Target, a bacterial glycosyl hydrolase family 32 N-terminal domain-containing protein: MISWARYEGNPVVKVRPGGYDAEFCSDGKVFRDGDHWVMIYFGVGQGGAHIMAAFSRDLLHWTSHPEPLYKAGGHPRGLDKTYAHKVSLVYDPARDTLFMYYCAVGDQGRGICLLTDKPVPALHGGP

Starting binder, a nanobody (VHH): QVQLQESGGGLVQAGGSLRLSCAASGNLSGVVSMGWYRQAPGKEREFVAGIVVRGFRIYADSVKGRFTISRDNAKNTVYLQMNSLKPEDTAVYYCAVLAFDPDDPTKLYDYWGQGTQVTVSS

Computed backbone of the complex, before any changes:
């Protein structure tokens, strides 16, 4: 049986009035990036759900980036018109590339979309 | 301490291009984001473009497709390539860095350059 201790400083990421996460912050996923930690989460505000980032050096105190990493409505075919949220991340060391999968919600329904931090060559171009 | 030096501003006709540079020096180990903001006369400073989280590039809606941010890690320099310039892009452009405070690692601080003027004539 695991006995959990409650952190007294909860919530570790707070809403910001008037911002892209003004209504709520949700679904945080944390990874190490060099000498600090990054949390990718989604925020609700400004008429949609958006992919956000926060930073920490101690895993306890977090400061959110003032701008979203990706706002809803960025897909040219409208796939994420309403929401870009529920992120799943994986780092591919072979490509040195971060893959960011997210749930996209638009007028035609919902599905899984992908963003990467570098262009990705065709899959059949390997050695 | 992070020091920032912008260059590359100037006067250009609408439809033209400029490339801004921002050379960063000092203690760069705590840097989490580098980018550009701008401030037009009588307006508040607004975000233009940034490099965040291992190199994700983010852009304000007003410049998306026209401006490109890039970084030369060897020179610790961030560039803003501005194409298809409009009179509305006239502003002082500031380089900005978000970095952890070396004395209080629970806090991020903004570091700013002195700015470079971009003027786009009609």
């Amino acid at each position: 049986m695991i006995s959990w201790a409650r952190y007294e400083g909860n919530p570790v990421v707070k809403v910001r009035p008037g911002g892209y996460d003004a209504e709520f912050c949700s679904d945080g996923k944390v990874f190490r990036d060099g000498d600090h930690w990054v949390m990718i989460y989604f925020g609700v505000g400004q008429g949609g759900a958006h992919i956000m980032a926060a930073f920490s050096r101690d895993l306890l105190h977090w400061t959110s980036h003032p701008e979203p990493l990706y706002k809803a409505g960025g897909h040219p075919r409208g796939l994420d018109k309403t929401y870009a949220h529920k992120v799943s991340l994986v780092y591919d060391p072979a490509r040195d590339t971060l893959f960011m999968y997210y749930c996209a919600v638009g007028d035609q329904g919902r599905g899984i979309c992908l963003l990467t931090d570098k262009p990705v060559p065709a899959l059949h171009g390997g050695p | 301490q992070v020091q920032l030096q912008e260059s590359g501003g100037g006067l250009v006709q609408a439809g033209g291009s400029l490339r801004l540079s921002c050379a960063a020096s000092g203690n760069l180990s705590g840097v989490v984001s580098m980018g550009w903001y701008r401030q037009a006369p009588g307006k508040e400073r607004e975000f233009v473009a940034g490099i965040v989280v291992r190199g994700f590039r983010i852009y304000a809606d007003s410049v998306k497709g026209r401006f490109t941010i890039s970084r030369d890690n060897a020179k610790n320099t961030v560039y803003l390539q501005m194409n298809s310039l409009k009179p509305e892009d006239t502003a002082v452009y500031y380089c900005a860095v978000l970095a952890f405070d070396p004395d209080d690692p629970t806090k991020l601080y903004d570091y700013w350059g002195q700015g470079t003027q971009v003027t786009v004539s009609s």

The site lay across target strands bearing F31, D33, H36, V38, F55, Y91 and D96, and loops including R57, H61 to L69, and D117. Nanobody numbering is sequential along the chain. All structures and binding outcomes here are predictions from modeled interfaces, with nothing measured. Each mutant was built on and compared with the current lead, initially the starting binder.

## Mutant 1

Variant V32N+I58L+F100N had far lower predicted affinity than the starting binder. Binder V32 (CDR1) and F100 (CDR3) had both rested against target H36 and F55, and I58 (CDR2) against target L69. No reliable pose emerged. Two polar amides probably suited this aromatic patch poorly, though no single swap could be blamed.

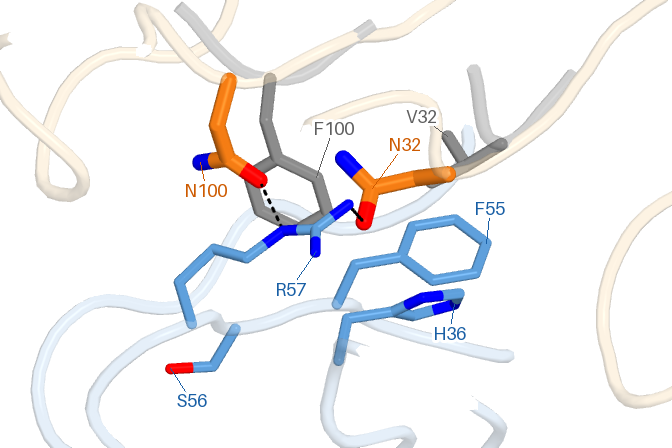
F100N and V32N near target H36, F55, S56 and R57, with old side chains gray, new ones orange and target residues blue. Each close-up shows one of several predicted models, with close polar atoms joined by dashes; the text follows the consensus of the predictions, so the two can differ.

## Mutant 2

The predicted effect of T106D on binding was null. In CDR3, threonine had leaned on target H61, whereas aspartate sat near the like charge of target D58. The position seemed tolerant, and the lead stood.

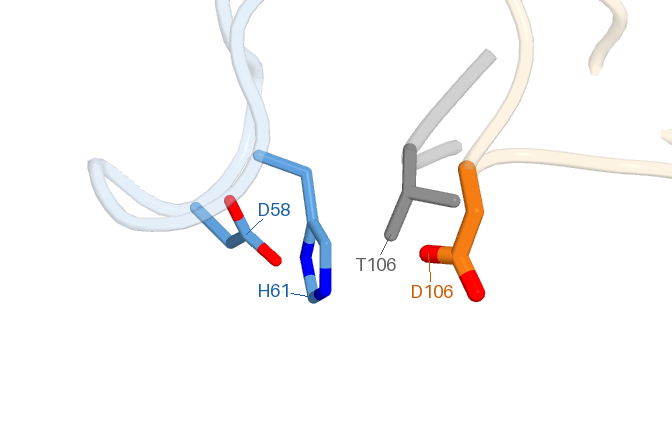
T106D with target D58 and H61.

## Mutant 3

In the model, F56P+L98S+F100L appeared to compromise binding severely. Binder F56 (CDR2) had contacted target M100, T116 and D117, while binder L98 (CDR3) only grazed target H65 and P66. The mutant could not be placed with confidence. Losing two contacting rings, or constraining CDR2 with proline, might explain the drop.

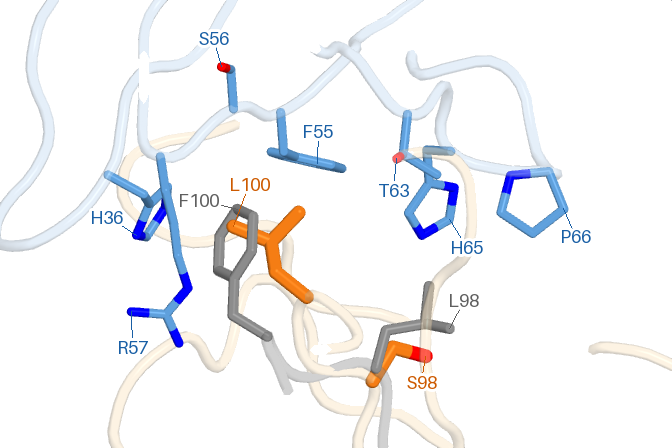
F100L and L98S with target H36, F55, S56, R57, T63, H65 and P66.

## Mutant 4

Variant S29F matched the current lead in predicted affinity. The CDR1 serine had only brushed target R57, and phenylalanine settled against it. The added contact brought no evident benefit, and the swap was dropped.

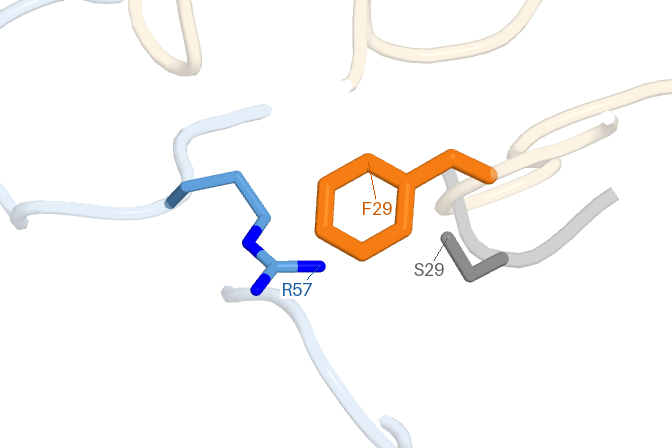
S29F beside target R57, with the old binder overlaid on the new pose.

## Mutant 5

For V53S+P105D, the computed effect on binding was favorable, making this the current lead. In CDR3, D105 kept proline's contact with target R57 and added a salt bridge. In CDR2, serine gave up valine's packing against target F31, V38, F55 and L69, but lay near polar D33 and H36, hydrogen bonding to both in later models. Either swap could have driven the gain.

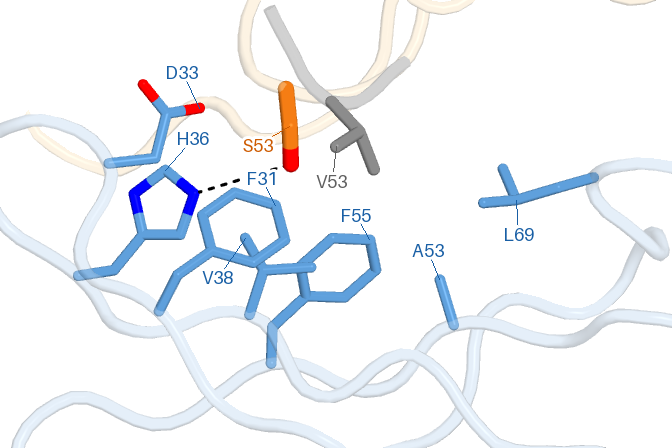
V53S among target F31, D33, H36, V38, A53, F55 and L69.

## Mutant 6

L108A appeared to boost modeled binding and was carried forward. The CDR3 leucine had lain against target F55 and T63. Alanine kept the T63 contact and added a backbone hydrogen bond to it, while binder L98 reached target F55 and framework Y37 met target E67. A smaller side chain probably let the loop seat more closely.

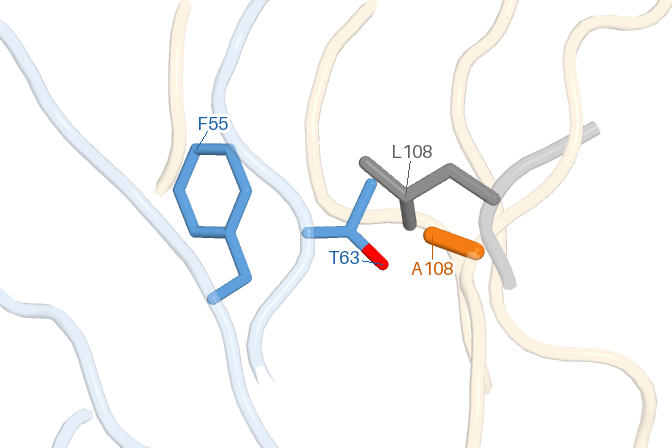
L108A with target F55 and T63.

## Mutant 7

Variant A108Y had lower predicted affinity than the current lead. Tyrosine contacted target F55 and T63 and hydrogen bonded to the F55 backbone, but alanine's backbone bond to T63 disappeared, as did binder Y37's packing on target E67. As with leucine, bulk here seemed to cost more than its contacts repaid.

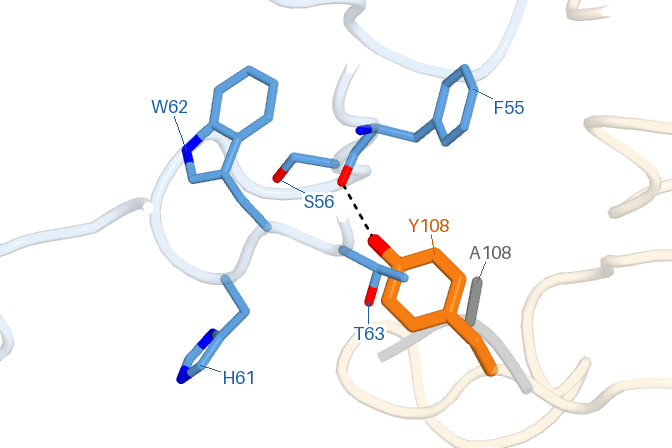
A108Y with target F55, S56, H61, W62 and T63.

## Mutant 8

The computed effect of S33R+R54Y+F56G on binding was strongly unfavorable. In CDR2, tyrosine found target F31, V38 and L98 but forfeited arginine's salt bridges to target D96 and D117. Glycine abandoned F56's packing on target F31, L69 and L98. In CDR1, R33 still hydrogen bonded to target H65, yet binder Y37 lost target E67. Any of these losses could have mattered.

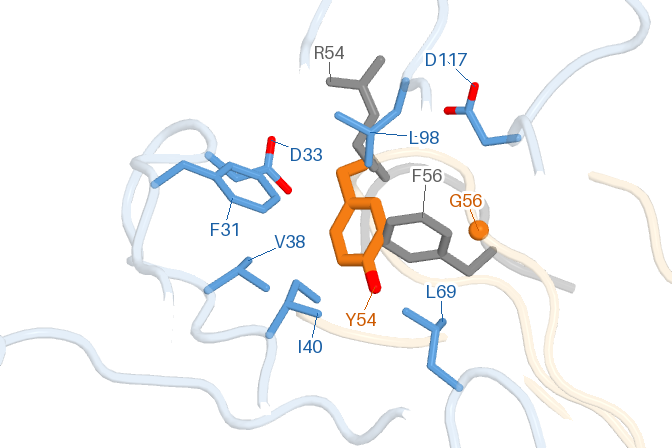
R54Y and F56G with target F31, D33, V38, I40, L69, L98 and D117.

## Mutant 9

By prediction, S29N+F56G+K107S appeared to weaken binding. Binder N29 gained a backbone hydrogen bond to target R57, and CDR3 position 107 remained marginal to target T63. Glycine again removed the ring's hydrophobic contacts, and binder R54 traded its salt bridge with target D117 for one with D33. F56G was the likeliest cause, although it was never tested alone.

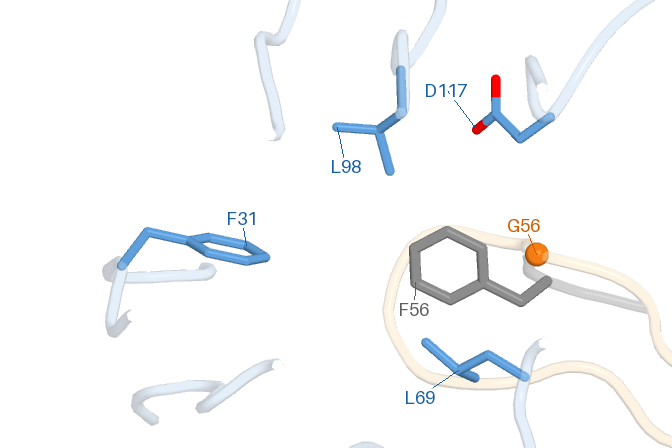
F56G with target F31, L69, L98 and D117.

## Mutant 10

Variant F100G fell below the current lead in predicted affinity. Phenylalanine had covered target F55, S56 and R57, whereas glycine made no lasting contact. Binder A108 also lost its backbone bond to target T63, suggesting that the ring helped position the rest of CDR3.

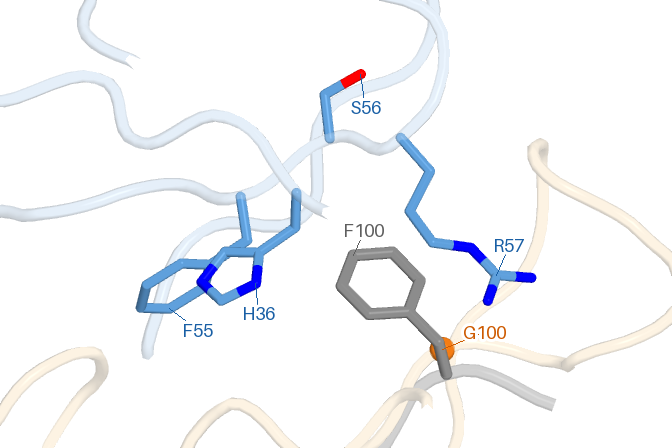
F100G with target H36, F55, S56 and R57.

## Mutant 11

For F100A, the expected effect on binding was strongly unfavorable. Alanine reached only target R57, and binder A108's bond to target T63 was lost again. Neither small residue could replace the ring, though the contacts did not clearly explain why alanine fared worse than glycine.

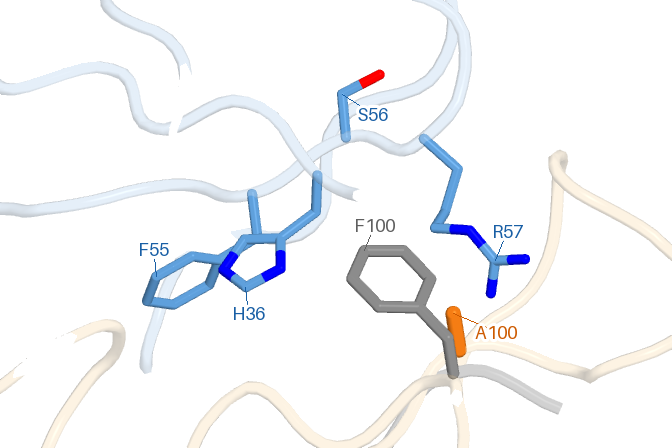
F100A with target H36, F55, S56 and R57.

## Mutant 12

In the model, S33E appeared to compromise binding badly. Glutamate kept serine's hydrogen bond to target H65 and also pressed against it, but binder Y37 lost target E67 and binder V52 lost H65. The same losses had accompanied arginine in mutant 8, pointing to side-chain length more than the sign of the charge.

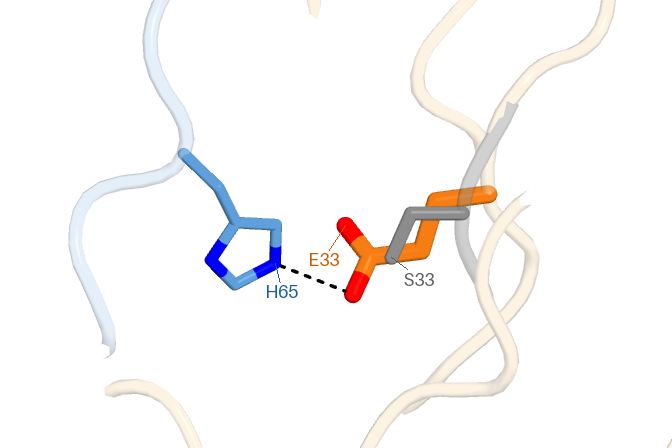
S33E beside target H65.

## Mutant 13

Variant S29L was similar to the current lead in predicted affinity and was not kept. Leucine, like serine, only skimmed target D35 and R57. Position 29 seemed too peripheral for added hydrophobicity to help.

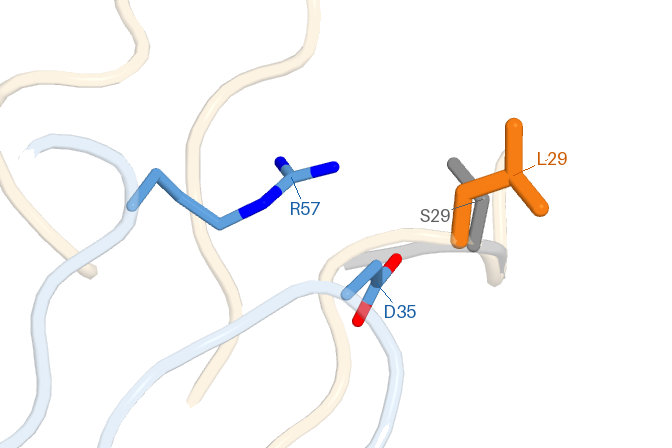
S29L with target D35 and R57.

## Mutant 14

The computed effect of S53G+L98W+D110I on binding was null, leaving the lead unchanged. Tryptophan extended leucine's contacts with target F55 and H65 to T63, S64 and P66. In CDR3, I110 met target P66, where aspartate had no stable partner. Glycine, however, surrendered serine's hydrogen bonds to target D33 and H36, so gains and losses may have canceled.

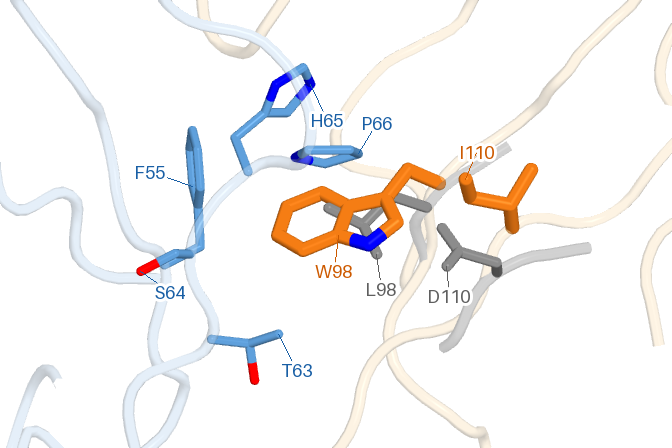
L98W and D110I with target F55, T63, S64, H65 and P66.

## Mutant 15

S53P appeared to reduce modeled binding sharply. Proline lay against target D33, V38 and F55 but could not donate serine's hydrogen bonds. Binder Y37 lost target E67 and binder V52 lost target F55. Since the glycine mutant had also lacked those bonds, proline's rigid backbone probably added to the damage.

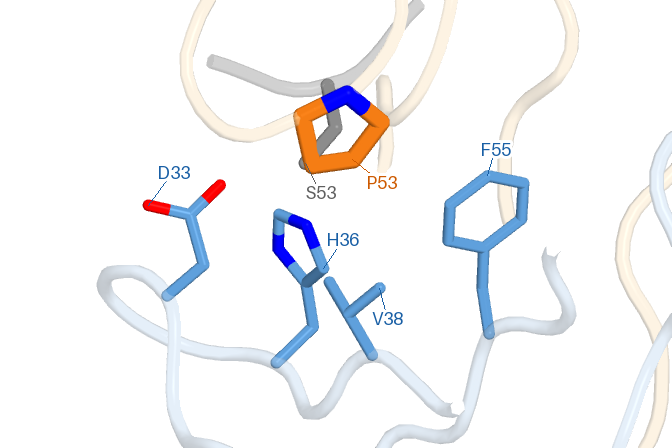
S53P with target D33, H36, V38 and F55.

## Mutant 16

Variant D105N had about the same predicted affinity as the current lead, which kept aspartate. Asparagine stayed against target R57, with a hydrogen bond replacing the salt bridge. A neutral polar partner was apparently enough.

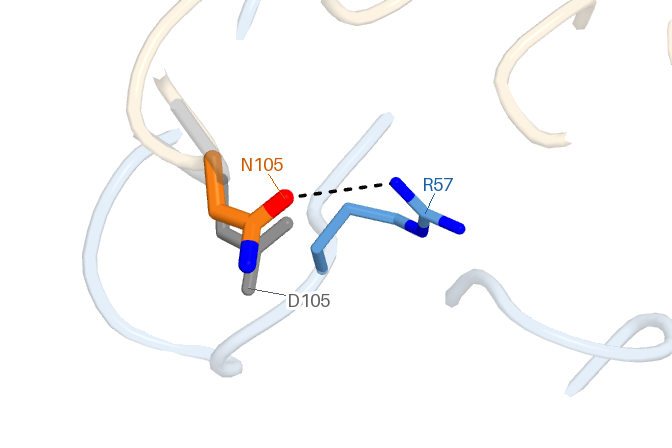
D105N beside target R57.

## Mutant 17

For G55F+L98W+D110Y, the predicted effect on binding was favorable, and it became the current lead. In CDR2, glycine had scarcely reached target D117, but the new ring contacted target F31, Y91, L98 and D117. Binder W98 again spanned target F55 and T63 to P66, and Y110 rested on P66. Unlike mutant 14, this one kept S53, filled position 55 and had a ring at 110, so credit could not be assigned to one swap.

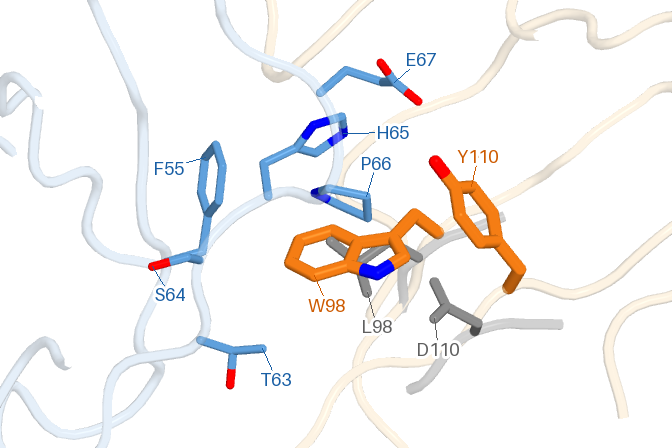
L98W and D110Y with target F55, T63, S64, H65, P66 and E67.

## Mutant 18

In the model, F55W+Y110M appeared neutral for binding and was not adopted. Binder W55 retained target F31, L98 and D117 but not Y91, while methionine only grazed target P66. This suggested that either ring could serve at 55, and that close packing at 110 was not essential.

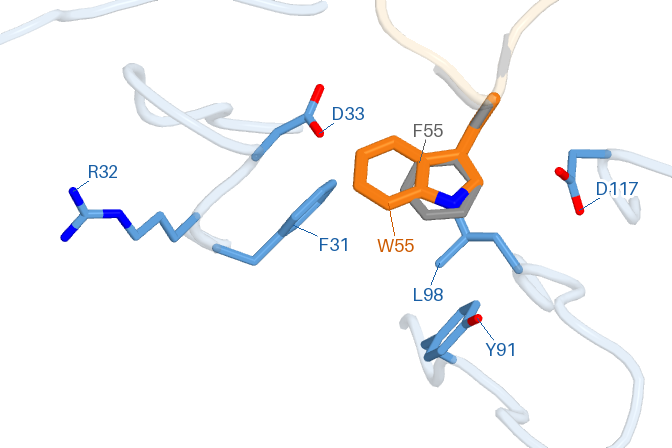
F55W with target F31, R32, D33, Y91, L98 and D117.

## What the predictions favor

The best design was mutant 17, carrying V53S, G55F, L98W, P105D, L108A and D110Y. Its modeled interface was confident, and its predicted binding far exceeded that of the start.

Final sequence: QVQLQESGGGLVQAGGSLRLSCAASGNLSGVVSMGWYRQAPGKEREFVAGIVSRFFRIYADSVKGRFTISRDNAKNTVYLQMNSLKPEDTAVYYCAVWAFDPDDDTKAYYYWGQGTQVTVSS

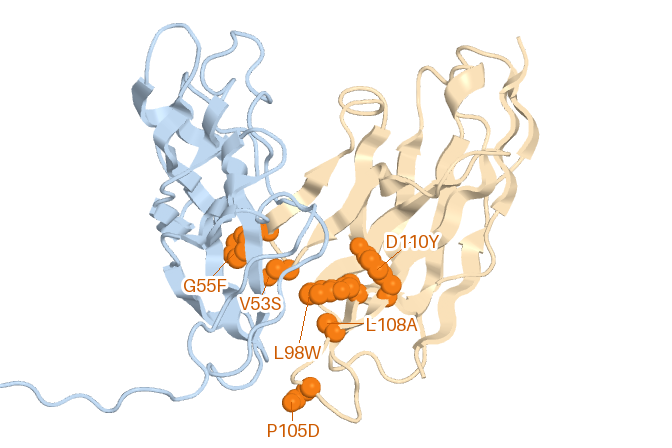
The whole final complex, with the target pale blue, the binder pale orange and side chains changed from the start as orange spheres.

The predictions favored aromatic cover of the target's hydrophobic patches. Binder F100, lying over target H36 and F55 to R57, had the clearest support. Evidence from combined swaps also favored rings at binder 55 and 56, against target F31, I40, L69, Y91 and L98, and tryptophan at binder 98, along target T63 to P66.

Polar partners completed the modeled interface: binder S33 for target H65, S53 for target D33, R54 for target D33 and D96, and aspartate or asparagine at 105 for target R57. Binder 108 did best small, while 29 and 106 tolerated the single swaps tried. The predictions argued against shrinking F100, stripping the ring from 56, long charged side chains at 33, proline at 53 and bulk at 108.